Student: The target is archaeal prefoldin subunit beta: MENLPSNVQHQISQFQQTQQRAQALANQKRQLEVNLKETEQALEELKKLDEDSTIYKSVGGIMAETDSADAKDELEDKKETLNLRVKTVERQQERINDKLEKMRAKIQDALRGQQSPADAA

The starting minibinder is: PSEAERLRRAAVDIFFDVAEEALVDPEFHERVVDILIPPVLGVIRAVDRYVRAGGRDERKLAAVRRAYRRVRRVAAALRRRIRARQRARQ

Predicted structure:
Amino acid sequence: MENLPSNVQHQISQFQQTQQRAQALANQKRQLEVNLKETEQALEELKKLDEDSTIYKSVGGIMAETDSADAKDELEDKKETLNLRVKTVERQQERINDKLEKMRAKIQDALRGQQSPADAA
Amino acid sequence: PSEAERLRRAAVDIFFDVAEEALVDPEFHERVVDILIPPVLGVIRAVDRYVRAGGRDERKLAAVRRAYRRVRRVAAALRRRIRARQRARQ
Repeated sequence: MENLPSNVQHQISQFQQTQQRAQALANQKRQLEVNLKETEQALEELKKLDEDSTIYKSVGGIMAETDSADAKDELEDKKETLNLRVKTVERQQERINDKLEKMRAKIQDALRGQQSPADAA
Repeated sequence: PSEAERLRRAAVDIFFDVAEEALVDPEFHERVVDILIPPVLGVIRAVDRYVRAGGRDERKLAAVRRAYRRVRRVAAALRRRIRARQRARQ
């Protein structure tokens, strides 16, 4: 009773692998969302400044002067890029969650077939 | 919705469709996303300029159309590579 058929053992192993990938996607999404929030905060701070204000950005550990309009454009591009990447990960999460549901159901059906003596020939 | 808005939506749809087609190979998927983002941003920027100009500037609408065509060309090239990689994995 404790020994499962090798096909069911394989299905459980694949389910565990898929759960690990789902966790990796969740971690990736959280990092993207942190970056997105930082970008939005930087844009909010730039909106408070005069267009003539001197802006410095960190480039490889060096502070470089940049134009306020160029900084806004770069941050808007970064914001849109991060939005697209977050959406990509969200779509991957939907697909992997659907896959996990189907895998769980398939494993449950396989286990019920093992424990149905009337039909187990 | 205006033509410019429809083209922006279409460019974003192409981006997600092609990115999803590339999911069979995670390393290539990342490259596909990196390659598609600049032309898609080009459409977004072109639409923004057109809207800010009042939504009637024919030269700016033409720029939106050109940016959209670039998205389609890049997407077509990536789709060919995705199919080639799928055949090689067979």

Tutor: All structures and binding outcomes here are computational predictions, and none has been measured.

Student: What does V12W+I37W do to the binder?

Tutor: It underperforms the start in silico. Binder Val12, on helix 1, has no consistent partner, while Ile37, on helix 2, rests against target Thr81 and Arg85. With both tryptophans, the binder cannot be placed reliably. Crowding at 37 is plausible, but either substitution could be responsible.

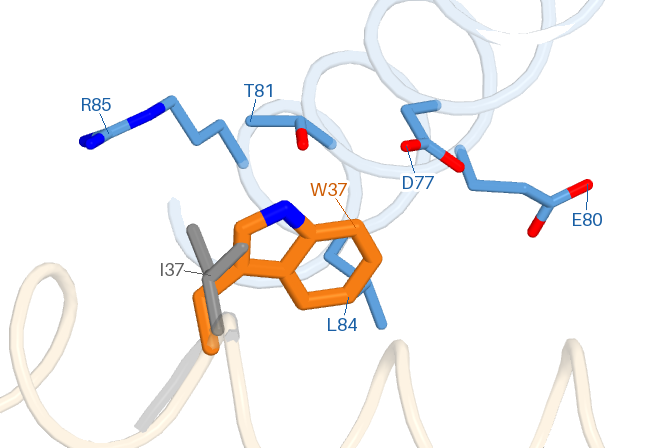
I37W is overlaid on the earlier pose near target Thr81, Leu84 and Arg85, with the old side chain gray, the new orange and target residues blue. These views use one predicted model apiece and draw its polar contacts as dashes; the text goes by what most predictions agree on, which may be fewer bonds.

Student: How about I37D+I44K?

Tutor: Predicted binding is weaker, with no dependable binding geometry. Aspartate puts a charge where binder Ile37 offers nonpolar packing, which may outweigh any attraction between lysine and target Glu80, a residue that Ile44 on binder helix 2 only grazes.

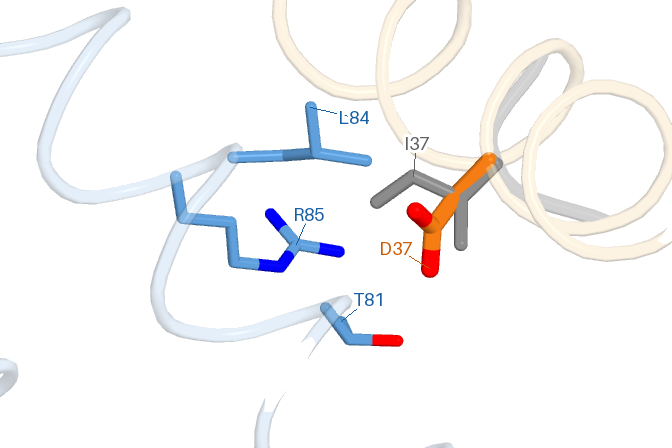
I37D is overlaid on the earlier pose beside target Thr81, Leu84 and Arg85.

Student: And V40E+R45M?

Tutor: This design underperforms in silico. On binder helix 2, Val40 brushes target Leu84 and Arg45 forms a salt bridge with target Asp77. The new contacts are uncertain, but methionine cannot keep that bridge, and glutamate probably suits a leucine neighbor poorly.

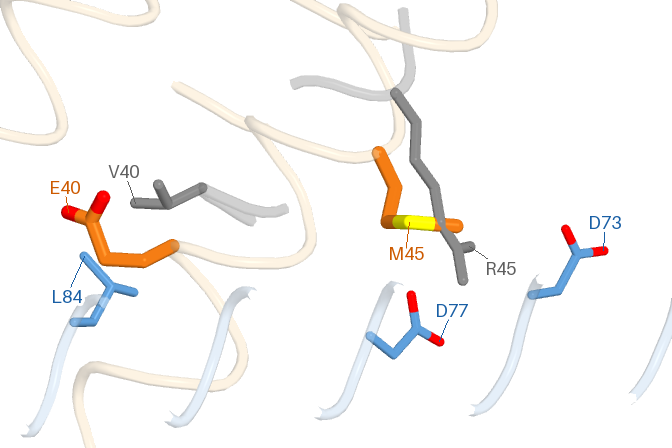
V40E+R45M appears with target Asp73, Asp77 and Leu84.

Student: What about V40L alone?

Tutor: It weakens predicted binding and leaves the placement unresolved. Leucine is still hydrophobic, so size or shape may matter near target Leu84, though valine's marginal contact hardly explains the result.

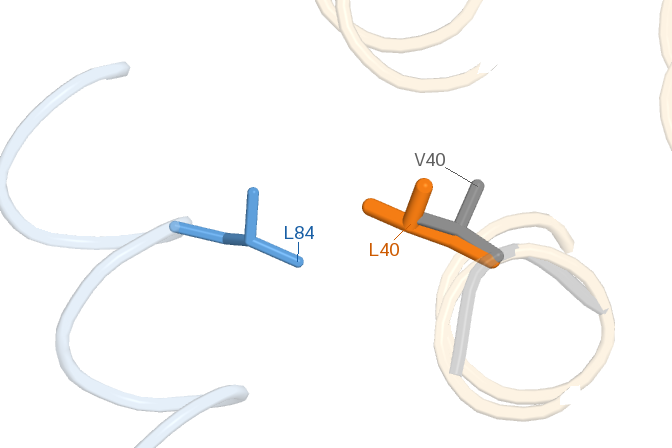
V40L is superimposed on the earlier pose beside target Leu84.

Student: How does F16W+R45G fare?

Tutor: It underperforms in silico. Phe16, on binder helix 1, lies against target Leu84, Lys87 and Arg91. No trustworthy complex emerges for the variant: tryptophan may fit poorly, while glycine removes the bridge to target Asp77 and may loosen helix 2.

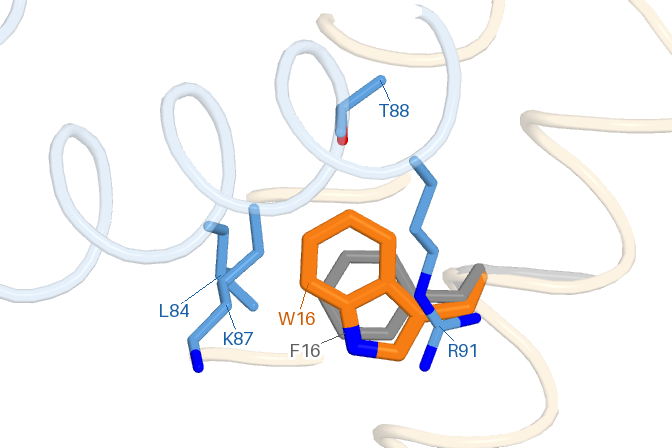
F16W is laid onto the earlier pose near target Leu84, Lys87 and Arg91.

Student: And V33R+I44S?

Tutor: Modelled binding is weaker, and the docking is uncertain. Val33, on binder helix 2, leans on target Arg85, so arginine there could repel it. Serine also shortens the side chain near target Glu80, and the effects cannot be separated.

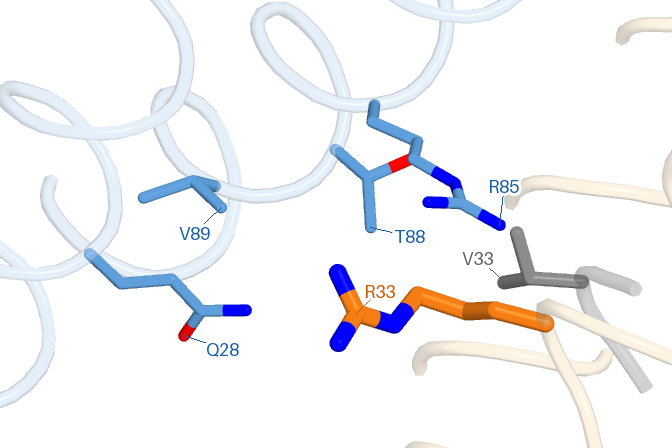
V33R is shown with target Gln28, Arg85, Thr88 and Val89.

Student: What about the opposite charge, V33D?

Tutor: That also underperforms in silico, without a credible placement. Since neither design with a charge here helps, I infer that binder position 33 prefers nonpolar contact with target Arg85.

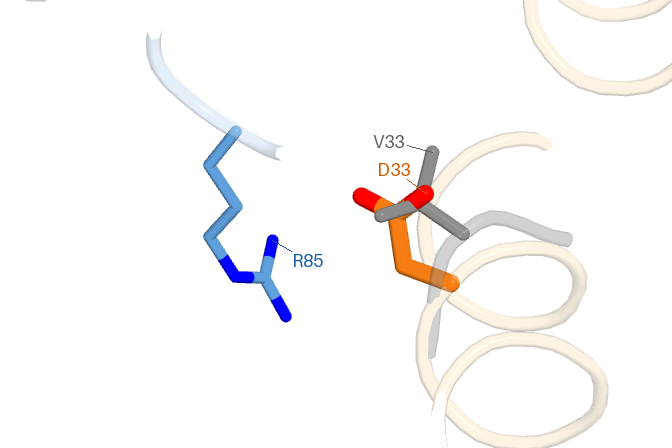
V33D is overlaid on the earlier pose next to target Arg85.

Student: What does S2T do?

Tutor: Predicted binding is essentially unchanged. Neither serine nor threonine at this binder loop position keeps contact with the target. The start remains the incumbent.

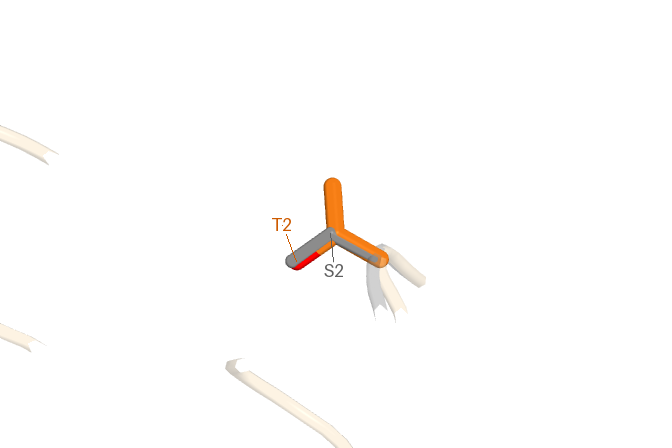
S2T is shown with the old binder laid onto the new pose and no target residue nearby.

Student: And I37M?

Tutor: Binding is predicted to be weaker, with no clear bound arrangement. Methionine is nonpolar but longer and more flexible, suggesting that isoleucine's compact, branched shape matters against target Thr81 and Arg85.

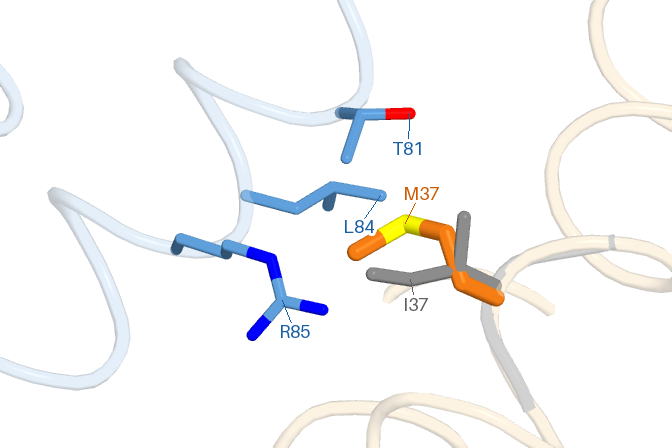
I37M is superimposed on the earlier pose near target Thr81, Leu84 and Arg85.

Student: How about L23F?

Tutor: It outperforms the start in silico and becomes the incumbent. In the binder loop between helices 1 and 2, Leu23 touches target Gln92, whereas Phe23 also reaches Arg91 and Arg95. The flat ring probably offers those long side chains more packing surface.

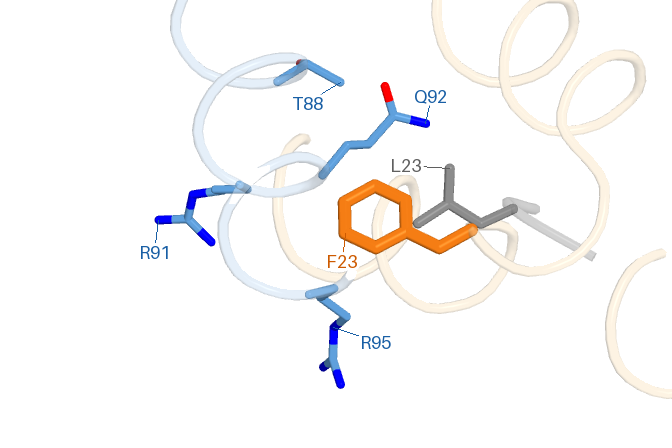
L23F appears with target Arg91, Gln92 and Arg95.

Student: What happens on adding I37V+V40L?

Tutor: Predicted binding is far weaker, and no reliable complex results. Valine trims the side chain facing target Thr81 and Arg85, perhaps loosening the fit. However, V40L, beside target Leu84, is already unfavorable alone, so valine's share is unknown.

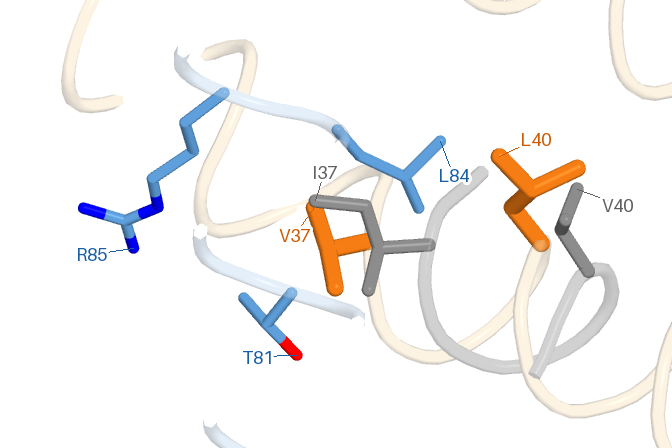
I37V+V40L is shown with target Thr81, Leu84 and Arg85.

Student: And I37L+R45A?

Tutor: This design underperforms the incumbent by a wide margin in silico. Its contacts cannot be assigned, but leucine shifts the branching that faces target Thr81 and Arg85, and alanine cannot pair with target Asp77. Either could contribute.

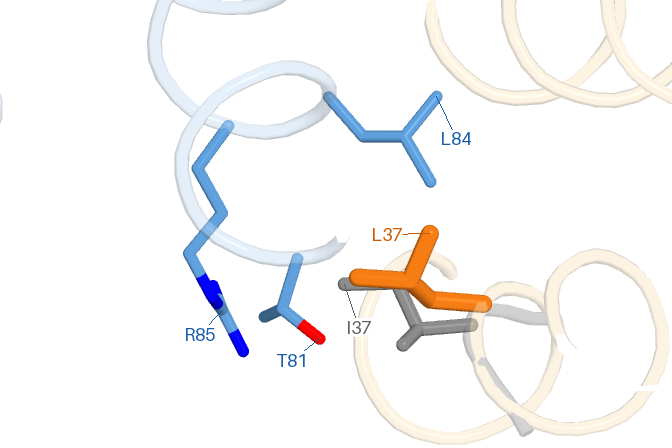
I37L is laid onto the earlier pose beside target Thr81, Leu84 and Arg85.

Student: What does F16P do?

Tutor: Predicted binding is stronger, making this the incumbent. Pro16 keeps the contact with target Arg91 but gives up Leu84 and Lys87. Meanwhile, binder Val12 meets target Lys87, binder Asp17 forms a salt bridge with Arg91, and binder Glu20 lies against Arg95, while binder Pro26 leaves target Arg21. Proline usually disrupts helices, so the gain may reflect a repositioned helix 1.

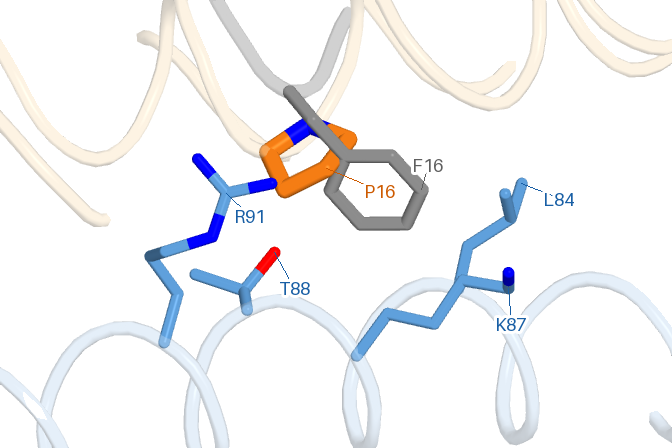
F16P appears with target Leu84, Lys87 and Arg91.

Student: And P16F+D48R?

Tutor: It outperforms the incumbent in silico, and both substitutions carry forward. Phe16 regains target Leu84 and Lys87. On binder helix 2, Asp48 has no lasting partner, whereas Arg48 touches target Glu76 and forms a salt bridge with Asp77. Binder Pro26, His29 and Leu41 gain contacts with target Arg21, Gln92 and Asp77, respectively. Binder Val12 and Asp17 lose theirs, and binder Glu30 loses its bridge to target Arg85.

Only D48R separates this design from the lower-ranked L23F design, which supports a positive charge facing this acidic patch. It does not show that restoring phenylalanine helps.

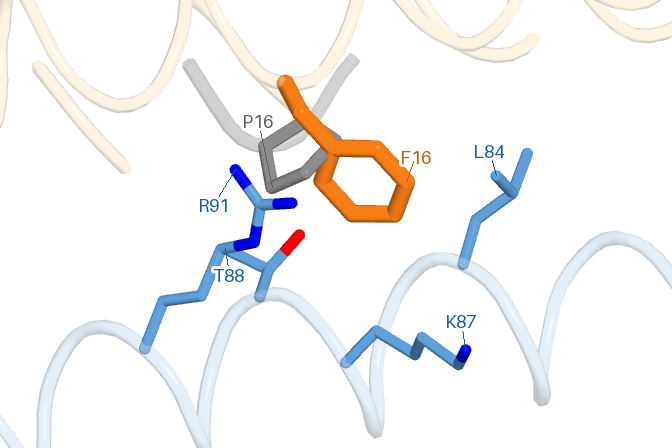
P16F is shown with target Leu84, Lys87 and Arg91.

Student: How does F23E+R48Y compare?

Tutor: Its predicted binding is weaker, so the incumbent stays. Glu23 still touches target Gln92 and trades ring packing against Arg95 for a salt bridge, but Tyr48 loses hold of target Glu76 and Asp77. Binder Glu30 and Leu41 pick up target Arg85 and Glu80, while binder Phe16 leaves target Leu84, Pro26 leaves target Arg21, and His29 loses its hydrogen bond to target Gln92. The new contacts apparently fail to cover the losses, though neither substitution can be singled out.

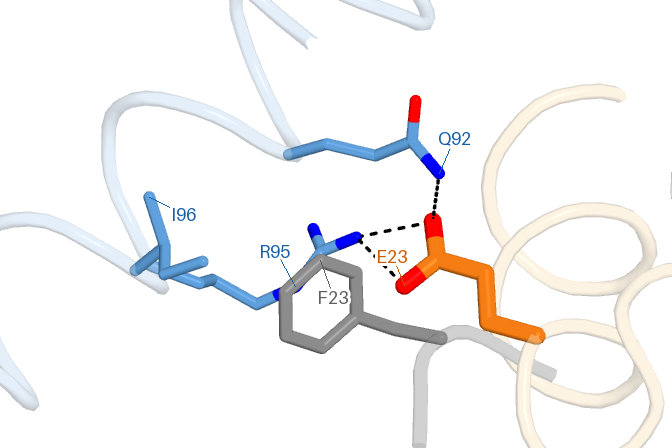
F23E appears with target Gln92, Arg95 and Ile96.

Student: What about E20D+V24D?

Tutor: This design outperforms the incumbent in silico and replaces it. On binder helix 1, Glu20 forms salt bridges with target Arg91 and Arg95. The shorter Asp20 keeps the first and makes a backbone hydrogen bond with Arg95. In the binder loop, Val24 has no stable contact, while Asp24 just reaches target Lys99. Binder Phe23 also gains a backbone hydrogen bond with target Arg21. Acidic residues plausibly suit this basic region, but their separate contributions are unknown.

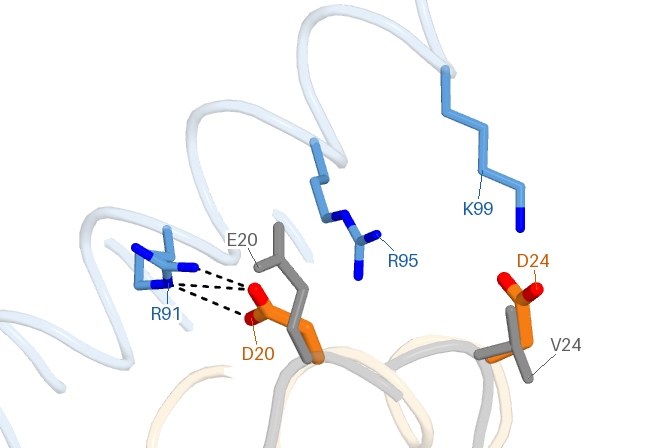
E20D+V24D is shown with target Arg91, Arg95 and Lys99.

Student: Which design is best overall?

Tutor: The one carrying E20D+L23F+V24D+D48R, with far stronger predicted binding than the start: PSEAERLRRAAVDIFFDVADEAFDDPEFHERVVDILIPPVLGVIRAVRRYVRAGGRDERKLAAVRRAYRRVRRVAAALRRRIRARQRARQ

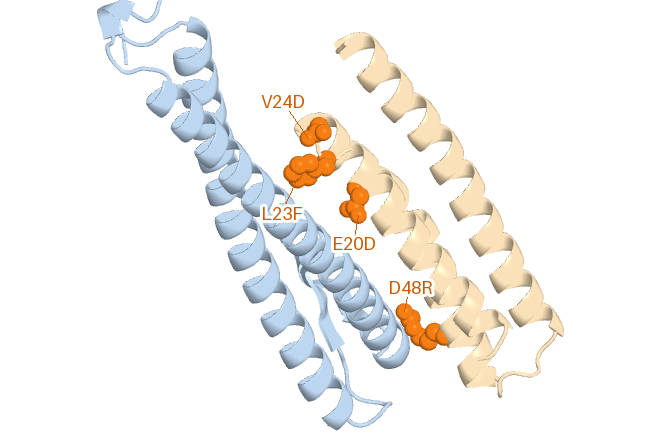
The whole final complex shows the target in pale blue, the binder in pale orange, and side chains differing from the start as orange spheres.

Student: So what does this target want from a binder?

Tutor: The predictions favor a nonpolar center flanked by complementary charges. In the center, binder Phe15 and Phe16 cover target Leu84, although proline at 16 is also favorable in one setting. Binder Ile37 fits against target Thr81 and Arg85, and binder Asp34 pairs with that arginine.

Toward target Arg91, Gln92 and Arg95, they favor an aromatic ring at binder position 23 and, taken together, aspartates at 20 and 24. Binder Pro26 and His29 add contacts with target Arg21 and Gln92. At the acidic end, they favor positive side chains: binder Arg45 and Arg48 for target Asp77, and binder Arg52 for target Asp73.

Single substitutions argue against aspartate at binder position 33, methionine at 37 and leucine at 40. Paired ones warn, less directly, against other replacements of Ile37, charges in the nonpolar center, and removing Ile44, Arg45 or Arg48.